Target, an NFACT RNA-binding domain-containing protein from a viral metagenome: MKTENVYINALKKEIVFYIGQNQTENFEIIDKCTINDLWFHANNISSCHVVCKLPDKFSKKEMHYIIKVDALLCKNNTNKLKSIKNVEIMYTYIKNIVKTELPGCVISQNTKTIIC

Starting binder, a 125-residue nanobody: DVQLVESGGGSVQAGGSLRLSCAASGKDLSRYAFGWFRQAPGKEREGVAAGSGSFRNAYYADSVKGRFTVSLDNAENTVYLQMNSLKPEDTALYYCAAVRMRPNGHVQIKGFDYWGQGTQVTVSS

Co-folded model of the target and the binder:
Amino acid sequence: MKTENVYINALKKEIVFYIGQNQTENFEIIDKCTINDLWFHANNISSCHVVCKLPDKFSKKEMHYIIKVDALLCKNNTNKLKSIKNVEIMYTYIKNIVKTELPGCVISQNTKTIIC
Amino acid sequence: DVQLVESGGGSVQAGGSLRLSCAASGKDLSRYAFGWFRQAPGKEREGVAAGSGSFRNAYYADSVKGRFTVSLDNAENTVYLQMNSLKPEDTALYYCAAVRMRPNGHVQIKGFDYWGQGTQVTVSS
């Protein structure tokens, strides 16, 4: 798996992001986070999965920055998508996903999207 | 490319149990996620339970957790919904549904593609 540490000025903290680079890692990174952390995937197409550990407290603006970084990581680490404008990335809390028996595939609910 | 036939609906008193069956046919059934959905009169259809393979990890709606169990009989290609401790609120038309999964993909509960005709469950007080 790929680990990215991104300093977010609004938080004055480094936030840890995990990026799955294959079917096994896309499941493993989910286990590095808790049910209240975020999970990211390209909408309607196979992609790498990205998760991040949320800080205990943050503002709405800080949450938006974290979501934007996750979405860009998901896009930029998916070869089919990194050169495409206006890619739709979906996200939800880890509590809203269930691993299937098809490697790297999850069932999701209560998803939101961001364009990047 | 998947056909689904539900059975096992009927009428039952509150507190009772029913088991719904969904016979699946088609090619490459192991590549599909399956789920149970229900629609009560005047309400939107909602996901009840969903999963794949052995259903070790299954989605359940909050309203049915601990009372309903989804499972698969591989030999018969049949998905079951065991419904226990039934309440009048569980009265609905129940549908079996399927969707093709992709490696490293995702399946949204609202995104199932193949549907059965439905089987009625009526729970009286």

The site centred on target residues 98–111 and neighbouring segments. Binder CDR3 residues Gly105, Val107 and Ile109 paired backbone to backbone with the target strand bearing Val106 and Ser108, while binder Asn104 made hydrogen bonds nearby. CDR2 met target Glu101 and Gln109. All structures and outcomes here were computed, not measured. Numbering was sequential along each chain rather than by an antibody scheme, and residues belong to the binder unless marked as the target's.

In trial 1, p.Asn57Ile + p.Pro103Val left predicted affinity about unchanged. In CDR2, Ile57 rested against target Val98, which asparagine had only grazed. In CDR3, Val103 kept proline's contacts with target Ser46 and Leu102 and added target Gln23. The extra packing brought no net benefit, and the starting design remained the current lead.

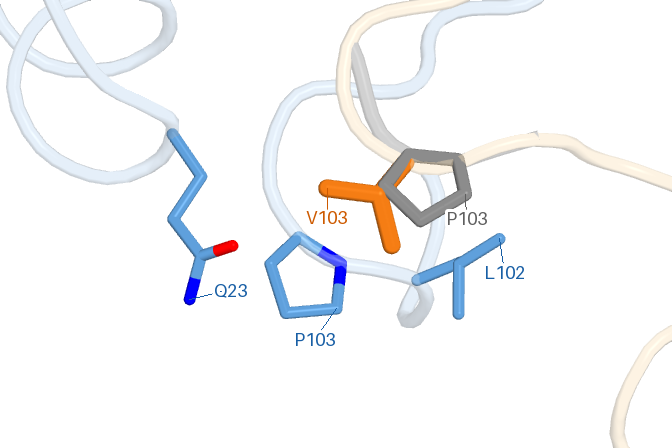
Close-up of p.Pro103Val with target Gln23, Leu102 and Pro103, showing the old side chain in gray, the new one in orange and target residues in blue. Throughout, dashed lines are the polar contacts of just the one model drawn; the text goes by what most predictions agree on, which may be fewer bonds.

Trial 2, p.Arg56Gln + p.Gly105Glu, was predicted to destabilize the complex. CDR2 position 56 lost a marginal contact with target Glu101. Glu105 kept its backbone pairing and pressed against target Ile45 and Ser46, but Pro103 and Asn104 lost backbone hydrogen bonds to target Ser46 and Pro103, respectively. A side chain in place of glycine may have crowded the loop, although neither substitution was tested alone.

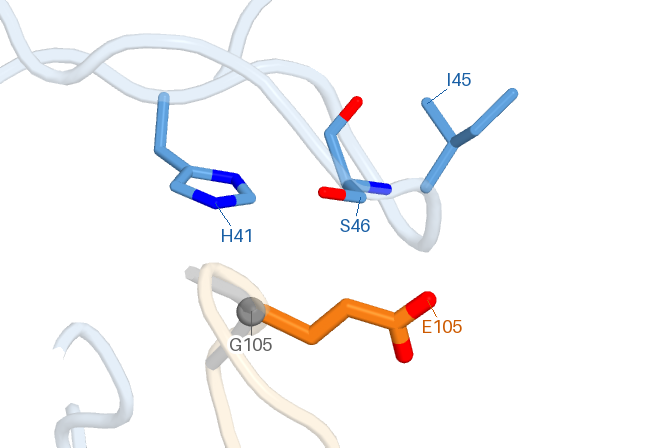
Close-up of p.Gly105Glu with target His41, Ile45 and Ser46.

With p.Met101Val in trial 3, predicted affinity was lower. This CDR3 methionine had lain across target Thr100, Leu102 and Cys105, whereas valine missed Thr100. The shorter, β-branched side chain probably could not span this largely nonpolar patch.

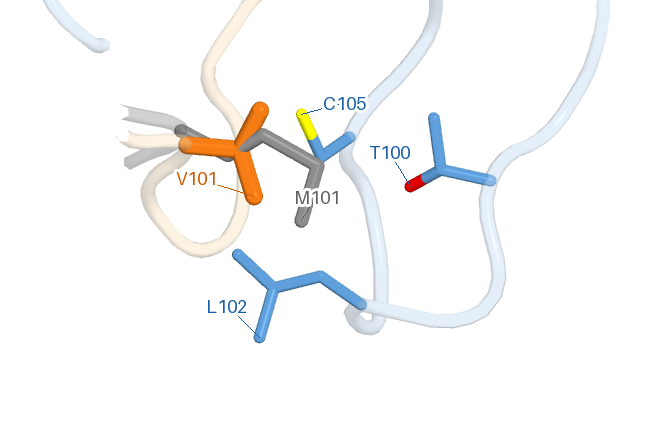
Close-up of p.Met101Val with target Thr100, Leu102 and Cys105.

Trial 4, p.Gln108Lys, gave no clear predicted change. The CDR3 side chain exchanged a hydrogen bond to target Thr111 for one to target Asn43, apparently an even trade. Val107 and Ile109 picked up packing on target Ile107 and Gln109, respectively, but the substitution was not retained.

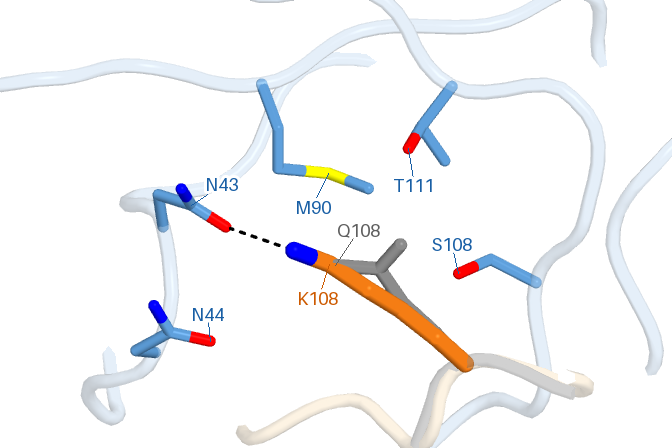
Close-up of p.Gln108Lys with target Asn43, Met90 and Thr111.

In trial 5, p.Ala58Tyr produced a predicted loss. Both side chains at this CDR2 position only brushed target Val98, while Ser52 and Phe55 gained packing around target Thr100 and Glu101. These contacts did not explain the loss.

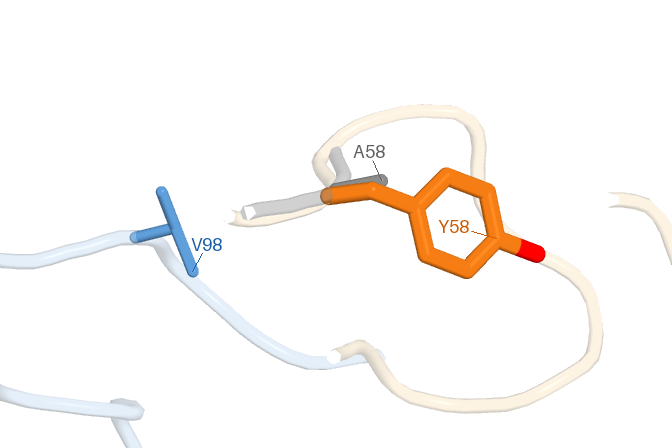
Close-up of p.Ala58Tyr with target Val98.

Trial 6, p.Gly51Asp + p.Ile109Arg, gave a large predicted loss, and the complex could not be modelled reliably. CDR2 Gly51 had lain at the edge of contact with target Ile107, and CDR3 Ile109 had packed against it. Placing charges beside this hydrophobic residue was a plausible cause, but the two effects could not be separated.

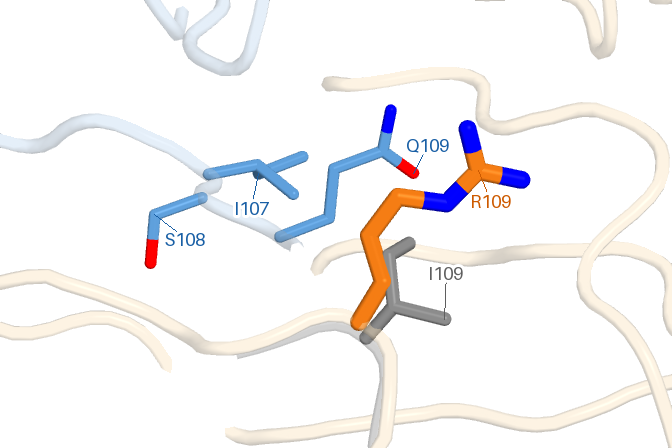
Close-up of p.Ile109Arg with target Ile107, Ser108 and Gln109.

For p.Gly53Leu in trial 7, predicted affinity was essentially the same. Like glycine, leucine made only glancing contact with target Glu101, suggesting that this CDR2 position had room for a side chain but little for it to grip.

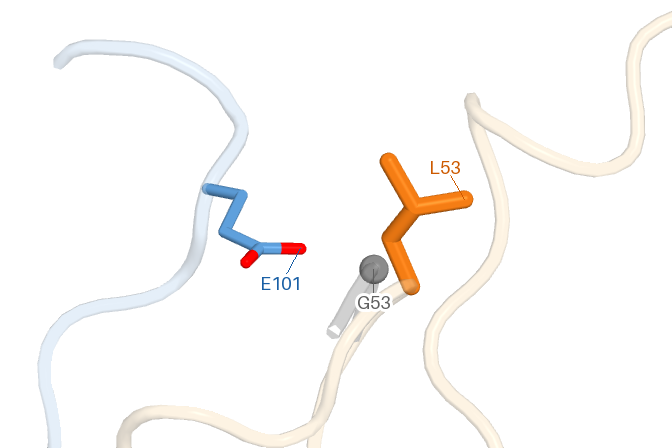
Close-up of p.Gly53Leu with target Glu101.

Trial 8, p.Arg31Gly, was also predicted to be neutral. Removing the CDR1 side chain ended a faint contact with target Leu102, while Val107 gained packing on target Ile107. The arginine appeared to contribute little, and the starting design stayed the current lead.

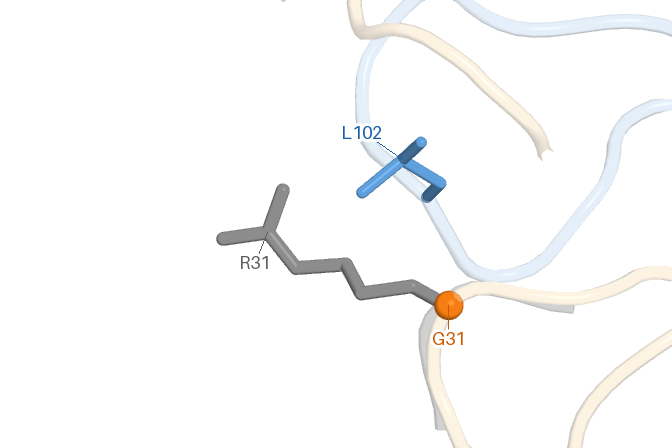
Close-up of p.Arg31Gly with target Leu102.

In trial 9, p.Ser52Arg + p.Pro103Phe was predicted to destabilize the complex severely, leaving no trustworthy binding geometry. Ser52 in CDR2 had hydrogen-bonded to the backbone of target Glu101, and Pro103 had contacted target Ser46 and Leu102. Either bulky replacement might have been too large for its place.

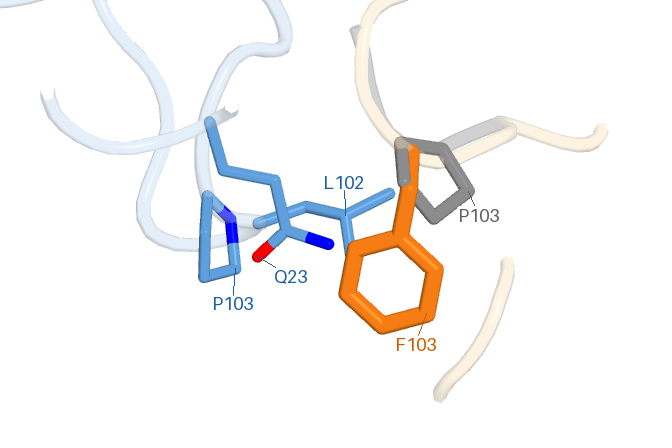
Close-up of p.Pro103Phe with target Gln23, Leu102 and Pro103.

Trial 10, p.His106Ser, yielded a predicted gain and became the current lead. This CDR3 histidine had packed against target Trp39, His41 and Met90. Serine kept the His41 contact and formed a hydrogen bond with target Ser108, while Val107, Gln108 and Ile109 gained packing on target Ile107, Met90 and Gln109, respectively. The small polar residue may have let the paired strands settle more closely.

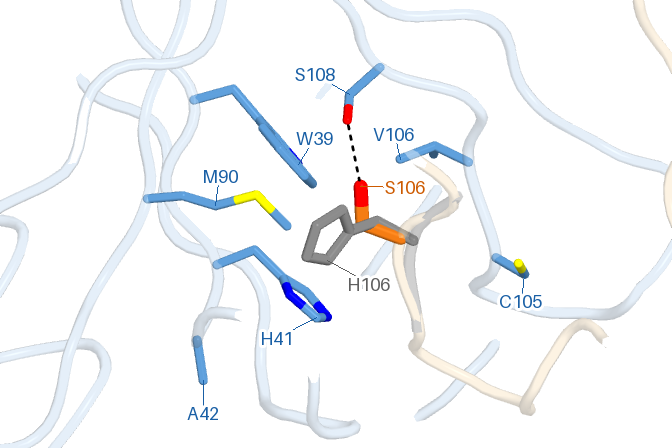
Close-up of p.His106Ser with target Trp39, His41, Met90 and Ser108.

Predicted affinity was higher with p.Gln108Lys + p.Ile109Leu in trial 11, and both joined Ser106 in the current lead. Lys108 kept glutamine's contacts with target Asn43 and Met90 but not its hydrogen bond to target Thr111. Leu109 preserved the backbone pairing and the packing on target Gln109, with less evident contact to target Ile107. Asn104 lost a backbone hydrogen bond to target His49. These changes did not account for the gain. Lys108 alone had been neutral, hinting at a role for leucine, but that test preceded Ser106.

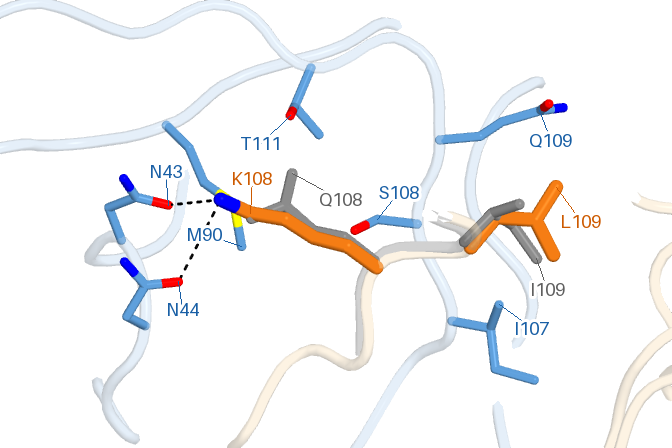
Close-up of p.Gln108Lys + p.Ile109Leu with target Asn43, Met90, Ile107, Gln109 and Thr111.

Trial 12, p.Met101Asn + p.Gly105Ser, resulted in much lower predicted affinity. Like valine earlier, Asn101 failed to reach target Thr100, and it set a polar amide against target Leu102 and Cys105. Ser105 kept the backbone bond to target Val106, but Ser52 lost its bond to target Glu101. Poorer coverage of the nonpolar patch was a likely contributor, though an effect of Ser105 could not be excluded.

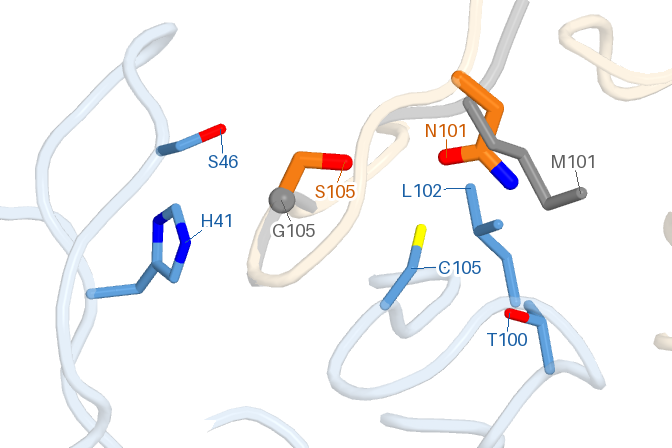
Close-up of p.Met101Asn + p.Gly105Ser with target His41, Ser46, Thr100, Leu102 and Cys105.

In trial 13, p.Met101Leu + p.Arg102Tyr was predicted to stabilize the complex, and both were carried into the current lead. Leucine covered target Thr100, Leu102 and Cys105 as methionine had. Arg102 had made only fleeting contacts, whereas the tyrosine ring lay against target Ile45 and Ser46. Gly105 gained a backbone bond to target Gly104 and Ser106 reached target Trp39, although Lys108 left target Met90. Added aromatic packing beside a still-covered patch could explain the gain, but neither substitution was isolated.

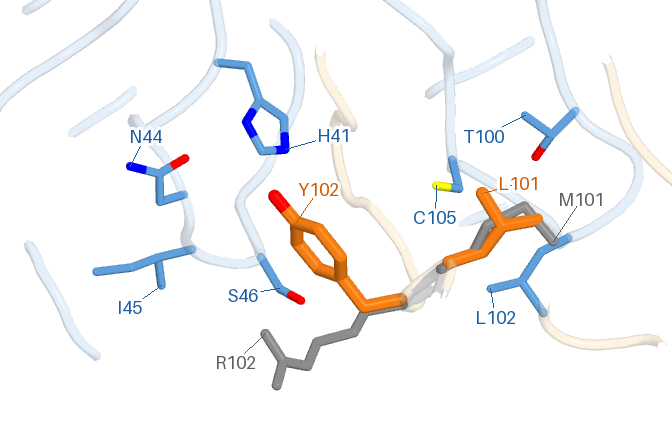
Close-up of p.Met101Leu + p.Arg102Tyr with target Ile45, Ser46, Thr100, Leu102 and Cys105.

A large predicted loss followed p.Gly53Lys + p.Leu109Gln in trial 14. Lys53 stayed at the fringe of target Glu101 despite their opposite charges. Gln109 retained its backbone pairing but lacked the packing on target Ile107 and Gln109 that leucine made in the current lead. New contacts from Ala33 and Ser52 did not compensate. Because position 53 had tolerated leucine, losing the hydrophobic side chain at 109 seemed the likelier cause, although lysine was not tested separately.

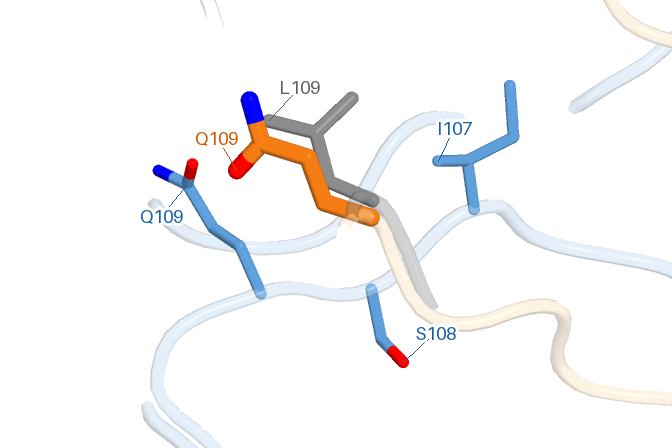
Close-up of p.Leu109Gln with target Ile107, Ser108 and Gln109.

Trial 15, p.Ser52Phe + p.Gly105Asp, sharply lowered predicted affinity. Phe52 replaced serine's hydrogen bond with packing on target residues 100–102. Asp105 hydrogen-bonded to target Ser46 but lost glycine's backbone bond to target Gly104. Asn104 shifted a backbone bond from target Ser47 to target Gly104, and Val107 no longer packed on target Ile107. Either larger side chain may have disturbed the fit despite making new contacts.

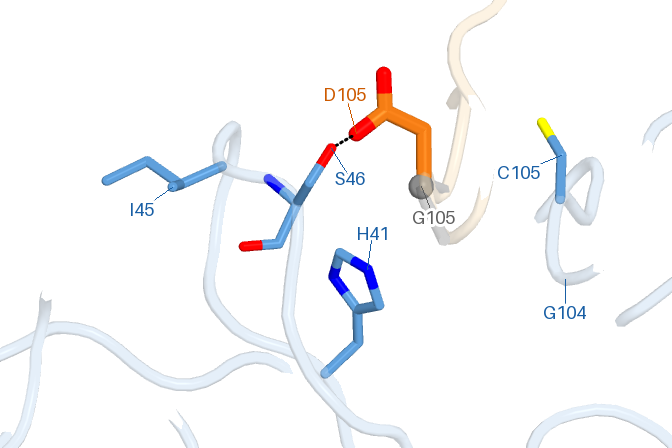
Close-up of p.Gly105Asp with target His41, Ser46 and Gly104.

In trial 16, p.Asn104Gly + p.Lys108Gln was predicted to destabilize the complex. Gly104 kept backbone bonds to target His41 and Pro103 and added one to target His49, but lost asparagine's contacts with target Gln23, Asn26 and Ser47. Gln108 traded target Asn43 for target Met90 and Thr111. Since glutamine and lysine had been interchangeable in trial 4, albeit in an earlier background, removal of Asn104 was the more probable cause.

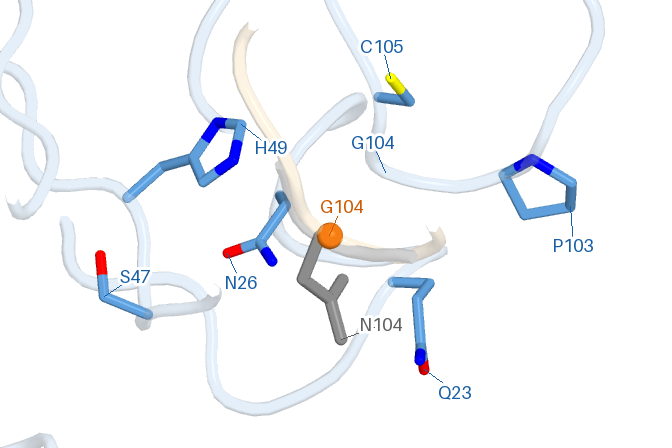
Close-up of p.Asn104Gly with target Gln23, Asn26, Ser47 and His49.

The best design overall came from trial 13 and carried p.Met101Leu + p.Arg102Tyr + p.His106Ser + p.Gln108Lys + p.Ile109Leu, all in CDR3. Its interface was modelled with confidence, and its predicted affinity was far higher than at the start.

Final binder: DVQLVESGGGSVQAGGSLRLSCAASGKDLSRYAFGWFRQAPGKEREGVAAGSGSFRNAYYADSVKGRFTVSLDNAENTVYLQMNSLKPEDTALYYCAAVRLYPNGSVKLKGFDYWGQGTQVTVSS

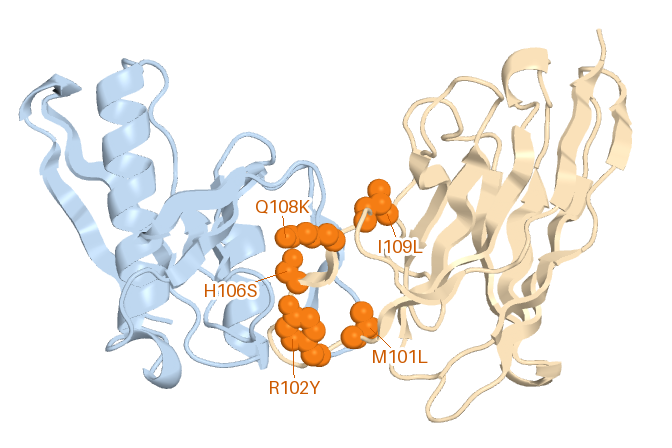
The whole final complex, with the target in pale blue, the binder in pale orange and side chains differing from the start as orange spheres.

Overall, the predictions favoured an interface carried by CDR3 positions 101–109, with backbone pairing to target Val106 and Ser108. They favoured leucine or methionine at 101 to span target Thr100, Leu102 and Cys105, and leucine or isoleucine at 109 near target Ile107 and Gln109. The clearest single preference was serine over histidine at 106, beside target Ser108. Paired substitutions supported tyrosine at 102 against target Ile45 and Ser46, asparagine at 104 facing target Gln23 and Asn26, glycine at 105, and serine at CDR2 position 52 beside target Glu101. Position 108 accepted lysine or glutamine as a hydrogen-bonding side chain.

The predictions argued against valine at 101 and tyrosine at 58. On evidence from pairs only, they also disfavoured polar or charged residues at 101 and 109, bulk at 52, and added side chains at 105. Extra contacts alone did not ensure a predicted gain, particularly where existing backbone hydrogen bonds were lost.